Against the enzyme dihydrofolate reductase from Kosmotoga, the site considered here poses a mixed chemical problem. Its strands offer greasy side chains, notably Leu63, Phe83 and Phe84, together with backbone groups that can still form hydrogen bonds. Around them lie charges: Lys94, Asp98 and Lys99 on one helix, and Lys76 and Arg78 in a loop. A binder has to cover the greasy part while answering the charges and the exposed backbone.

The starting minibinder of 76 residues meets this site with its second helix, one residue of its third helix, and a long C-terminal loop. Every structure here is a computed model, and every change in binding is a structure predictor's own judgement of the interface, not a measurement; whether any of these designs really binds is unknown.

Target, dihydrofolate reductase: MKVSLVAVMSVNGLLARDDKVSTDWSSKEDKAFFKEFTMKTGVVVMGRKTFETIGSTPLSGRLNVVMTRKPHIFQKHRHQNLFFTNMEPKTLLKYLGDKGFNHVAVIGGPQIYSLFLEKGLITDLYLTIEPLFLSGRIGFKYLQRDYNLHLEEIIRLSHNTILLHYSLQ

Starting binder, the first template: SLPEELRREVEEAAKKGDQLALLRLVDEIDKQVVENRGNPAKVKALKKVAKVAVKILEERYGMIPPIAVADELNLN

The two are predicted to dock like this:
């Protein structure tokens, strides 16, 4: 199973301006890549803050897994494309594999990225670099160890925006 | 019968603490409701089993499973 961390980042290494983790500052080309990529995986994994930032509505055509310790606040939102869980990430991936998914996109925020990375579950990183210095303090969380990456591809999404594809060793 | 068999499987999975089995059983019940829409008695029996499985998943394991027939089963 491939598990891809999908993120957009400013030149100064930030993921968001504030704790809402909005990526409203990202380019249309990044948004188009994100939609195309996650439609191909068919499933996205996110935290509650990210779910709220996208409007508390599932991204269409994809199973949306929302990781939360308080799933009960969503008990009137049952839907074929919504799964609210506090399940351990490895157990979650086993369930998704049993459902027939062979590629999972982890779409944030920073705590969910760190959770999956620290569990050794991320196989690939897709990182868009946008041409701005972003105000704010929200970046990748600190890690307990270093991770070595292998560069697979550089894609120029537009004149000013690049996409990096790394695999984890 | 199929609903009785699924009820026993839900009870066995709950006894073993097997949350993955419970999730797979909810997926199967979801499928069975779609396949048996012409049989109101069977759907009613499947609804009872689904409610038990969903309640266990929510209360014991802190999850709200994906389910296409939630409204049809009066779960929302």
């Amino acid at each position: 199973m491939k598990v891809s961390l999908v993120a957009v980042m400013s030149v100064n290494g930030l993921l968001a301006r504030d704790d809402k983790v909005s990526t409203d500052w990202s380019s249309k080309e990044d948004k188009a890549f994100f939609k195309e990529f996650t439609m191909k995986t068919g499933v996205v994994v996110m935290g509650r803050k990210t779910f709220e930032t996208i409007g508390s509505t599932p991204l269409s055509g994809r199973l949306n897994v929302v990781m939360t310790r308080k799933p009960h606040i969503f008990q009137k939102h049952r839907h074929q494309n919504l799964f609210f869980t506090n399940m351990e990430p490895k157990t979650l991936l086993k369930y998704l594999g049993d459902k027939g998914f062979n590629h999972v996109a982890v779409i944030g925020g920073p705590q969910i990225y760190s959770l999956f990375l620290e569990k050794g579950l991320i196989t690939d990183l897709y990182l868009t670099i946008e041409p701005l210095f972003l105000s704010g303090r929200i970046g990748f969380k600190y890690l307990q160890r270093d991770y070595n990456l292998h560069l697979e591809e550089i894609i120029r999404l537009s004149h000013n925006t690049i996409l990096l594809h790394y695999s984890l060793q | 019968s199929l609903p009785e068999e699924l009820r026993r499987e839900v009870e066995e999975a709950a006894k073993k603490g097997d949350q993955l089995a419970l999730l797979r059983l909810v997926d199967e019940i979801d499928k069975q409701v779609v396949e048996n829409r012409g049989n109101p008695a069977k759907v009613k029996a499947l609804k009872k089993v689904a409610k038990v499985a969903v309640k266990i998943l929510e209360e014991r394991y802190g999850m709200i499973p994906p389910i296409a027939v939630a409204d049809e089963l009066n779960l929302n």

Trial 1 combines D27I, P66G and I67F. In the template, binder Asp27 hydrogen-bonds to target Tyr95 and forms a salt bridge with Lys99; Pro66 packs against target Leu63 and Phe83; Ile67 packs on Arg78 and pairs backbone to backbone with His79 and Gln80. Effect on affinity, D27I with P66G and I67F: predicted strongly detrimental. The model finds no reliable placement for the variant, and the template stays. Losing the negative charge opposite Lys99 may contribute, but the three mutations cannot be separated.

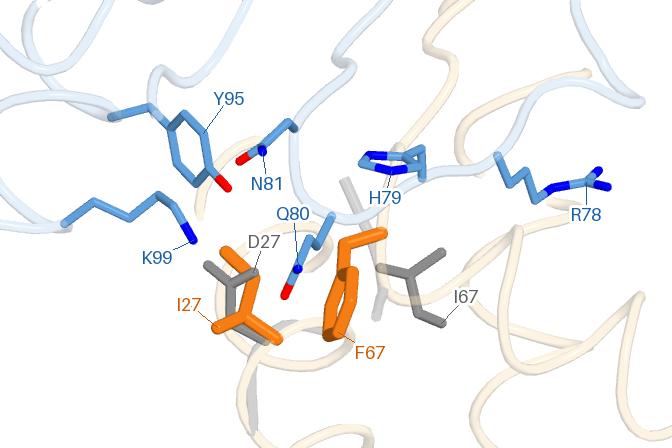
D27I and I67F, with the old side chains gray, the new ones orange and target residues including Arg78, Gln80, Tyr95 and Lys99 blue, laid onto the earlier pose. Dashes in these pictures mark polar contacts in a single prediction; the description keeps to bonds found in a majority of the models.

Trial 2 is L23K alone. Leu23, on the second helix, packs on target Phe83 and Tyr95. What the L23K variant does to binding, relative to the template, is reduce it, by a large predicted margin. No dependable pose remains, so the template is kept. A likely reason is that lysine brings a charge to a greasy, aromatic contact.

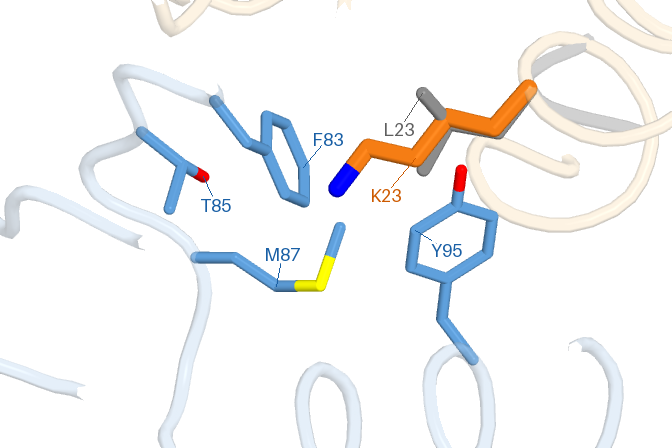
L23K beside target Phe83, Thr85, Met87 and Tyr95, laid onto the earlier pose.

Trial 3 joins L20Q, I64M and I67V. Leu20 packs on target Thr91, Lys94 and Tyr95. Ile64 packs on Pro71, Gln75, Arg78 and Phe84 and pairs with the backbone of Phe84; Ile67 has the contacts already described. Put simply, the three together are predicted to make this binder stick to the target much less tightly. The pose is lost and the template stands. Glutamine is a poorer greasy partner than leucine, which may matter, though the shares of the three are unknown.

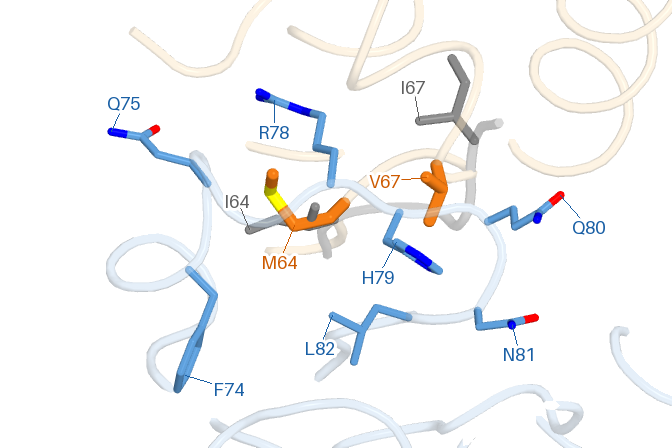
I64M and I67V near target Phe74, Gln75, Arg78, His79 and Gln80, laid onto the earlier pose.

Trial 4 is P66V alone, at the loop proline that touches target Leu63 and Phe83. The P66V variant is thought to leave this binder far less able to bind the target, and the template is unchanged. The model gives no credible contacts. Since valine is also greasy, the more probable loss is proline's backbone rigidity.

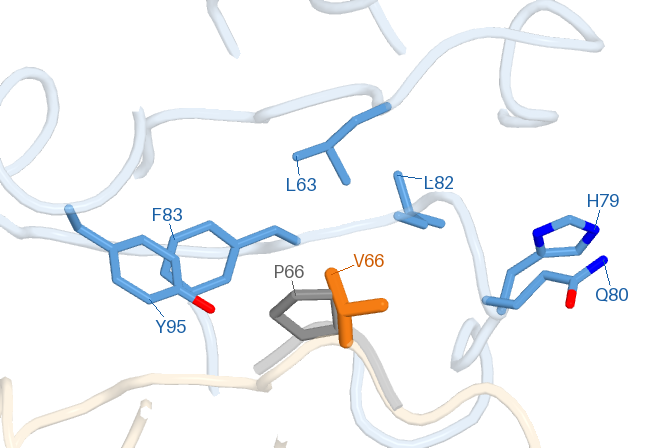
P66V near target Leu63, Gln80, Leu82 and Phe83.

Trial 5 brings Q19L, Y61L and I64V. Gln19 only grazes target Met87, and Tyr61 only grazes Asn86; Ile64 packs and pairs as before. For this trio and binding to the target, the predicted direction is downward, plainly though not drastically, and the template remains. The binder now sits in a different pose: Leu19 packs on Lys99, Leu61 packs on target Leu63 and its backbone hydrogen-bonds to Tyr95, while Val64 has no lasting contact. The two added leucines may favor this other arrangement.

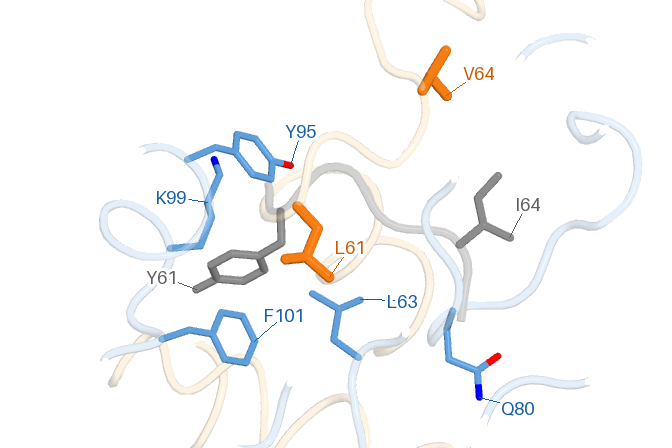
I64V and Y61L near target Leu63, Gln80, Tyr95 and Lys99, with the old binder laid onto the new pose.

Trial 6 sets Q19R beside I64V and P66S. The old residues are the grazing Gln19, the strand-pairing Ile64, and Pro66 on target Leu63 and Phe83. The model says this set greatly weakens the interface with the target. It cannot place the variant with any confidence, and the template holds. Serine is smaller and more polar than proline, a plausible handicap against greasy neighbors, but the mutations arrive together.

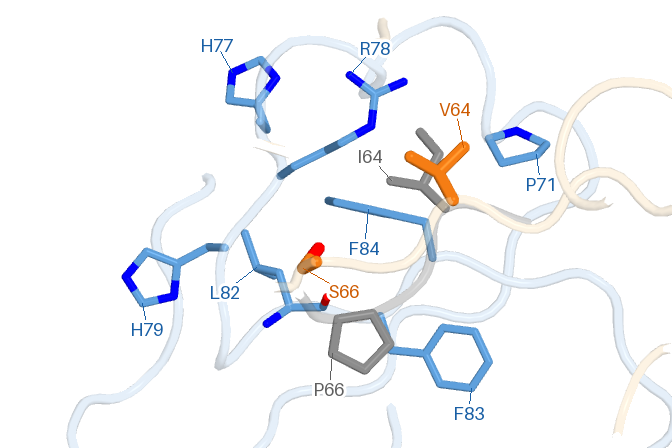
I64V and P66S near target Pro71, Arg78, Phe83 and Phe84, laid onto the earlier pose.

Trial 7 is M63L alone. Met63, in the loop, packs on target Phe83, Thr85 and Met87. Effect on affinity, M63L: predicted beneficial, by a clear margin, so this variant becomes the template. Leu63 is listed against Thr85 only, while binder Leu23 gains contact with target Met87. Leucine keeps the position greasy, but the contacts do not explain the gain.

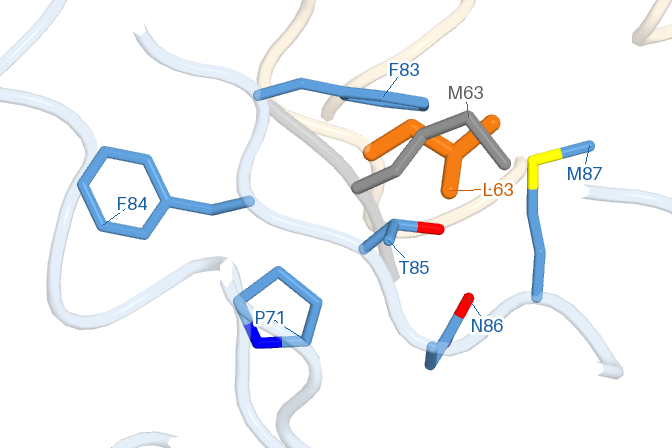
M63L near target Phe83, Thr85, Asn86 and Met87.

Trial 8 is A70V alone, at a loop residue that packs on target Arg78. What the A70V variant does to binding, relative to the template, is reduce it, plainly, according to the model; the template is retained. Val70 still packs on Arg78. Elsewhere, however, Ile67 loses its backbone pairing with His79, and binder Asn76 loses its side-chain hydrogen bond to the backbone of Arg78. The bulkier valine may disturb the loop around it.

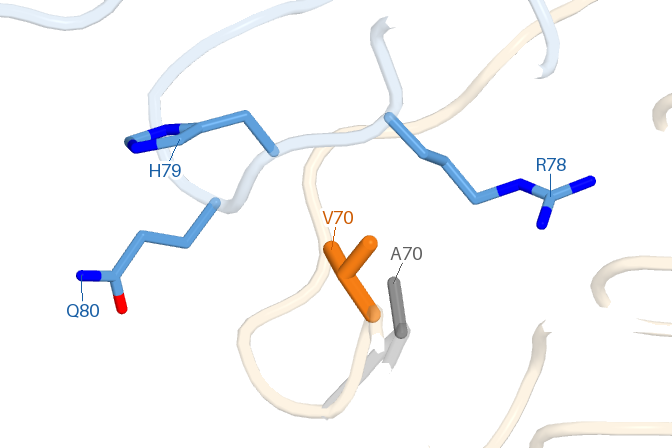
A70V near target Arg78, His79 and Gln80.

Trial 9 groups L23F, P66G and I67L. Leu23 now touches target Phe83, Met87 and Tyr95; Pro66 and Ile67 keep their original contacts. Put simply, this group is predicted to make the binder stick to the target much less tightly. No pose can be trusted, and the template carries on. Glycine at 66 would loosen the loop, a possible cause that the grouping leaves unproven.

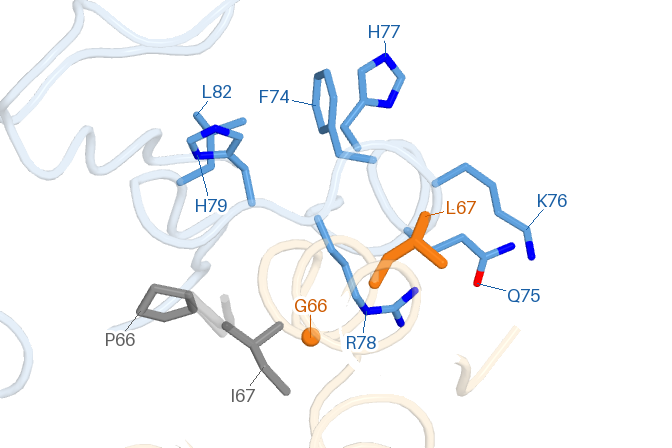
P66G and I67L near target Phe74, Gln75, Arg78 and His79, laid onto the earlier pose.

Trial 10 unites A50L, A68R and A70V. Ala50, on the third helix, has no steady contact with the target; Ala68 packs on Gln80 and Ala70 on Arg78. The triple variant is thought to leave this binder better able to bind the target, by a clear margin, and it becomes the template. Val70 packs on Arg78, Arg68 merely brushes Gln80, and Leu50 still touches nothing. Ile67 loses its contacts with Arg78 and His79, and binder Lys55 comes near the like charge of Arg78. The contacts do not explain the gain, and A70V alone did worse in trial 8, so no single mutation earns the credit.

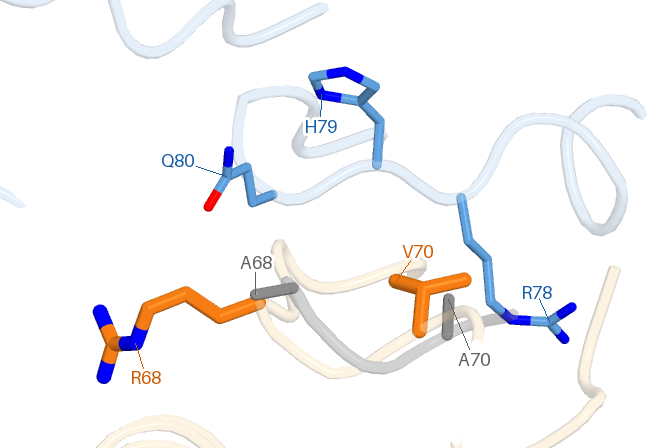
A70V and A68R near target Arg78, His79 and Gln80.

Trial 11 is L63Q alone, replacing the leucine that now packs on target Phe83, Thr85 and Met87. For L63Q and binding to the target, the predicted direction is none: the two designs come out about level, and the template is kept. Gln63 hydrogen-bonds to Thr85 and Asn86 while still packing on Thr85 and Met87. These polar contacts may offset the lost greasy contact with Phe83.

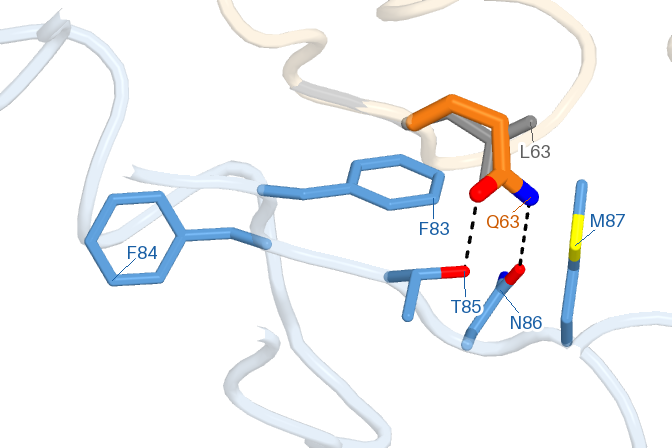
L63Q near target Phe83, Thr85, Asn86 and Met87.

Trial 12 is I67S alone. In the current template Ile67 is held by backbone pairing with target Gln80. The model says I67S severely weakens the interface with the target, and the template survives. The variant has no settled pose. Serine could in principle make the same backbone bond, so the loss may come from giving up a large greasy side chain, though the contacts do not show how.

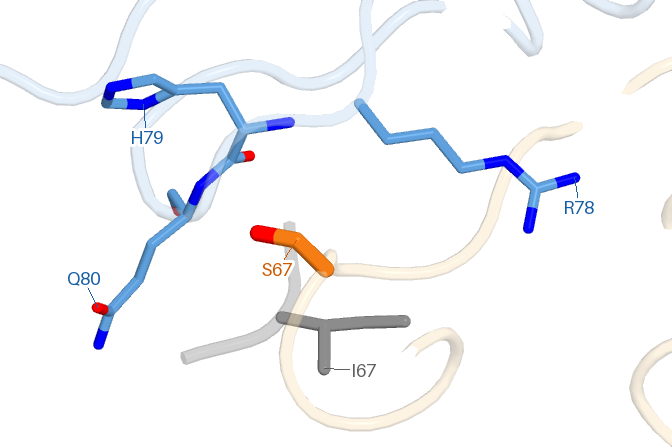
I67S near target Arg78, His79 and Gln80.

Trial 13 pairs L20M and R24N with V70S. Leu20 packs on target Thr91, Lys94 and Tyr95, Arg24 forms a salt bridge with Asp98, and Val70 packs on Arg78. Effect on affinity, these three together: predicted strongly detrimental, leaving the template in place. Met20 keeps only Tyr95, Asn24 hydrogen-bonds to Lys99 instead, and Ser70 scarcely meets His79 and Gln80. Uncharged asparagine cannot replace the salt bridge, one likely part of the loss.

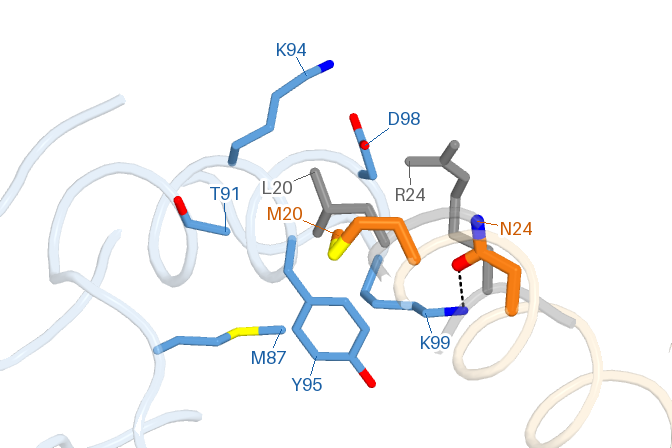
L20M and R24N near target Thr91, Lys94, Tyr95, Asp98 and Lys99.

Trial 14 is I64W alone, at the residue that packs on target Pro71, Gln75 and Phe84 and pairs with the backbone of Phe84. What the I64W variant does to binding, relative to the template, is reduce it, by a large predicted margin. The template stays, since the model cannot seat the variant. Tryptophan is probably too large for this place.

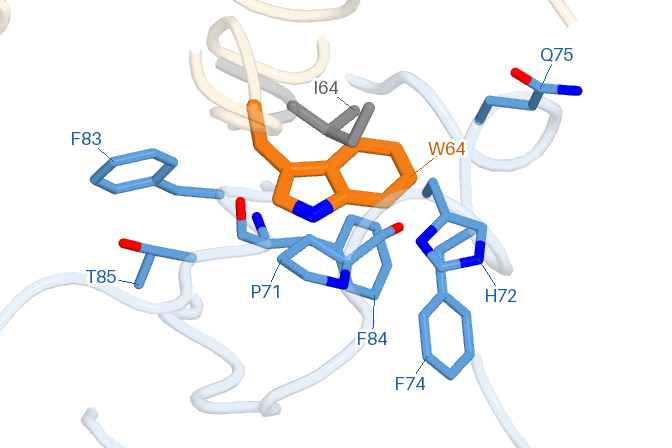
I64W near target Pro71, Phe74, Gln75 and Phe84, laid onto the earlier pose.

Trial 15 links L20N, D27E and I64V. Leu20 and Ile64 have the contacts just given; Asp27 bonds to and packs on Tyr95 and forms a salt bridge with Lys99. Put simply, the trio is predicted to make this binder stick to the target much less tightly, and the template is unchanged. Val64 keeps its packing and backbone pairing, and Glu27 keeps the salt bridge but loses Tyr95. Asn20 hardly reaches Met87 and Tyr95, perhaps because it is smaller and polar.

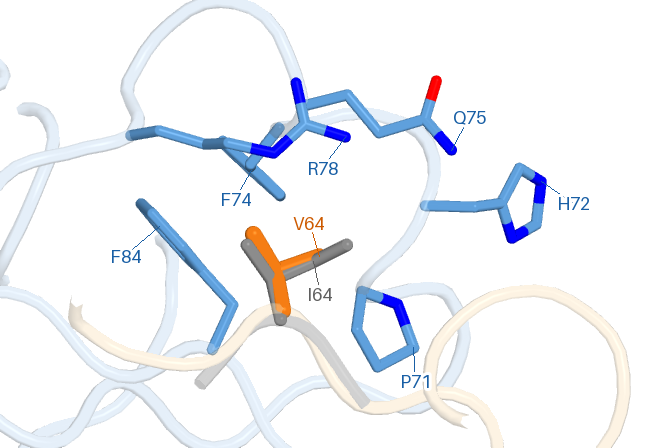
I64V near target Pro71, Gln75, Arg78 and Phe84.

Trial 16 assembles D27W, E58W and I64V. Asp27 and Ile64 are as before, and Glu58, on the third helix, forms a salt bridge with target Arg78. The combined variant is thought to leave this binder far less able to bind the target, so the template persists. Trp27 packs on Lys99, Trp58 moves to His72 and Gln75, and Val64 keeps its strand pairing. Both tryptophans give up a negative charge facing a positive one, a reasonable but unseparated cause.

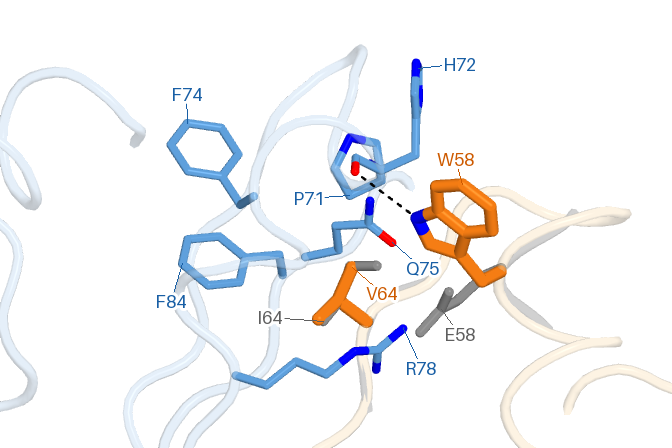
I64V and E58W near target His72, Gln75, Arg78 and Phe84.

Trial 17 merges L23H, R24Y and L63M. Leu23 and Leu63 both touch target Phe83 and Met87, and Arg24 holds Asp98. For this set and binding to the target, the predicted direction is steeply downward, and the template endures. No convincing pose emerges. Tyrosine lacks the positive charge that answers Asp98, which may be part of the cause.

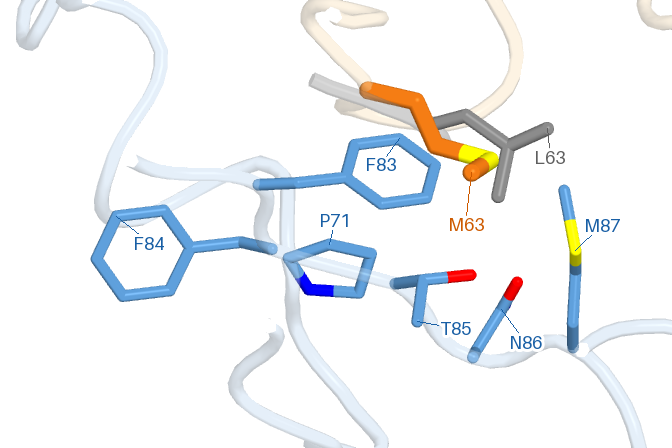
L63M near target Phe83, Thr85, Asn86 and Met87.

Trial 18 includes L23R, D27K and N76D. Leu23 and Asp27 are as before; Asn76 packs on target Lys76 and Arg78, and its side chain hydrogen-bonds to the backbone of Arg78. The model says this set greatly weakens the interface with the target, and the template is again retained. The pose is lost. Lysine at 27 would face Lys99 with like charge, a probable though not isolated fault.

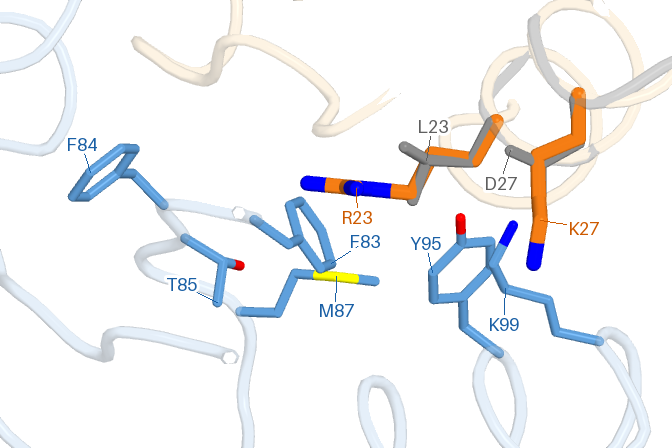
L23R and D27K near target Phe83, Met87, Tyr95 and Lys99, laid onto the earlier pose.

The best design overall is therefore the template set in trial 10, which carries M63L, A50L, A68R and A70V and is predicted to bind far better than the starting binder.

Final binder: SLPEELRREVEEAAKKGDQLALLRLVDEIDKQVVENRGNPAKVKALKKVLKVAVKILEERYGLIPPIRVVDELNLN

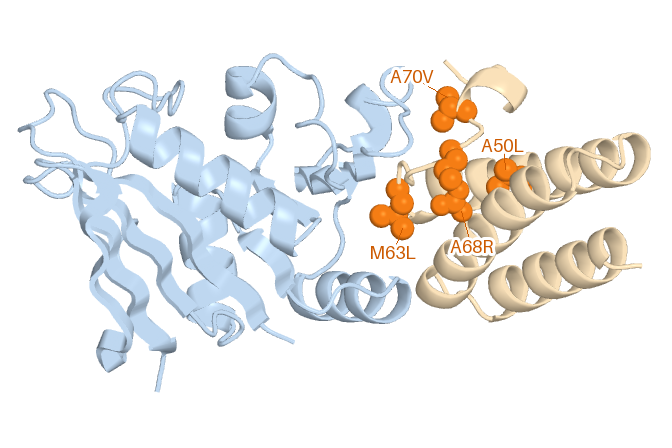
The whole final complex, target pale blue and binder pale orange, with the side chains that differ from the start as orange spheres.

What this target wants, as the predictions have it, is a greasy core with matched charges around it. The firmest lessons come from single mutations. Position 23 favors leucine against Phe83, Met87 and Tyr95, and lysine there is costly. Position 66 favors proline: valine alone fails, and glycine and serine fail in company. Position 67 favors isoleucine over serine, and position 64 has no room for tryptophan; smaller greasy changes at either have appeared only in losing combinations, so their own cost is unsettled. Position 63 is more tolerant, with leucine better than methionine and glutamine about equal to leucine.

The rest is more tentative, because the mutations came together. The predictions are consistent with a greasy leucine at 20, a positive charge at 24 for Asp98, negative charges at 27 and 58 for Lys99 and Arg78, and asparagine at 76. Valine at 70 helps only alongside A50L and A68R. The things to avoid are charge in the greasy patch, excess bulk at 64, replacement of the loop proline, and, more cautiously, like charges facing Lys99.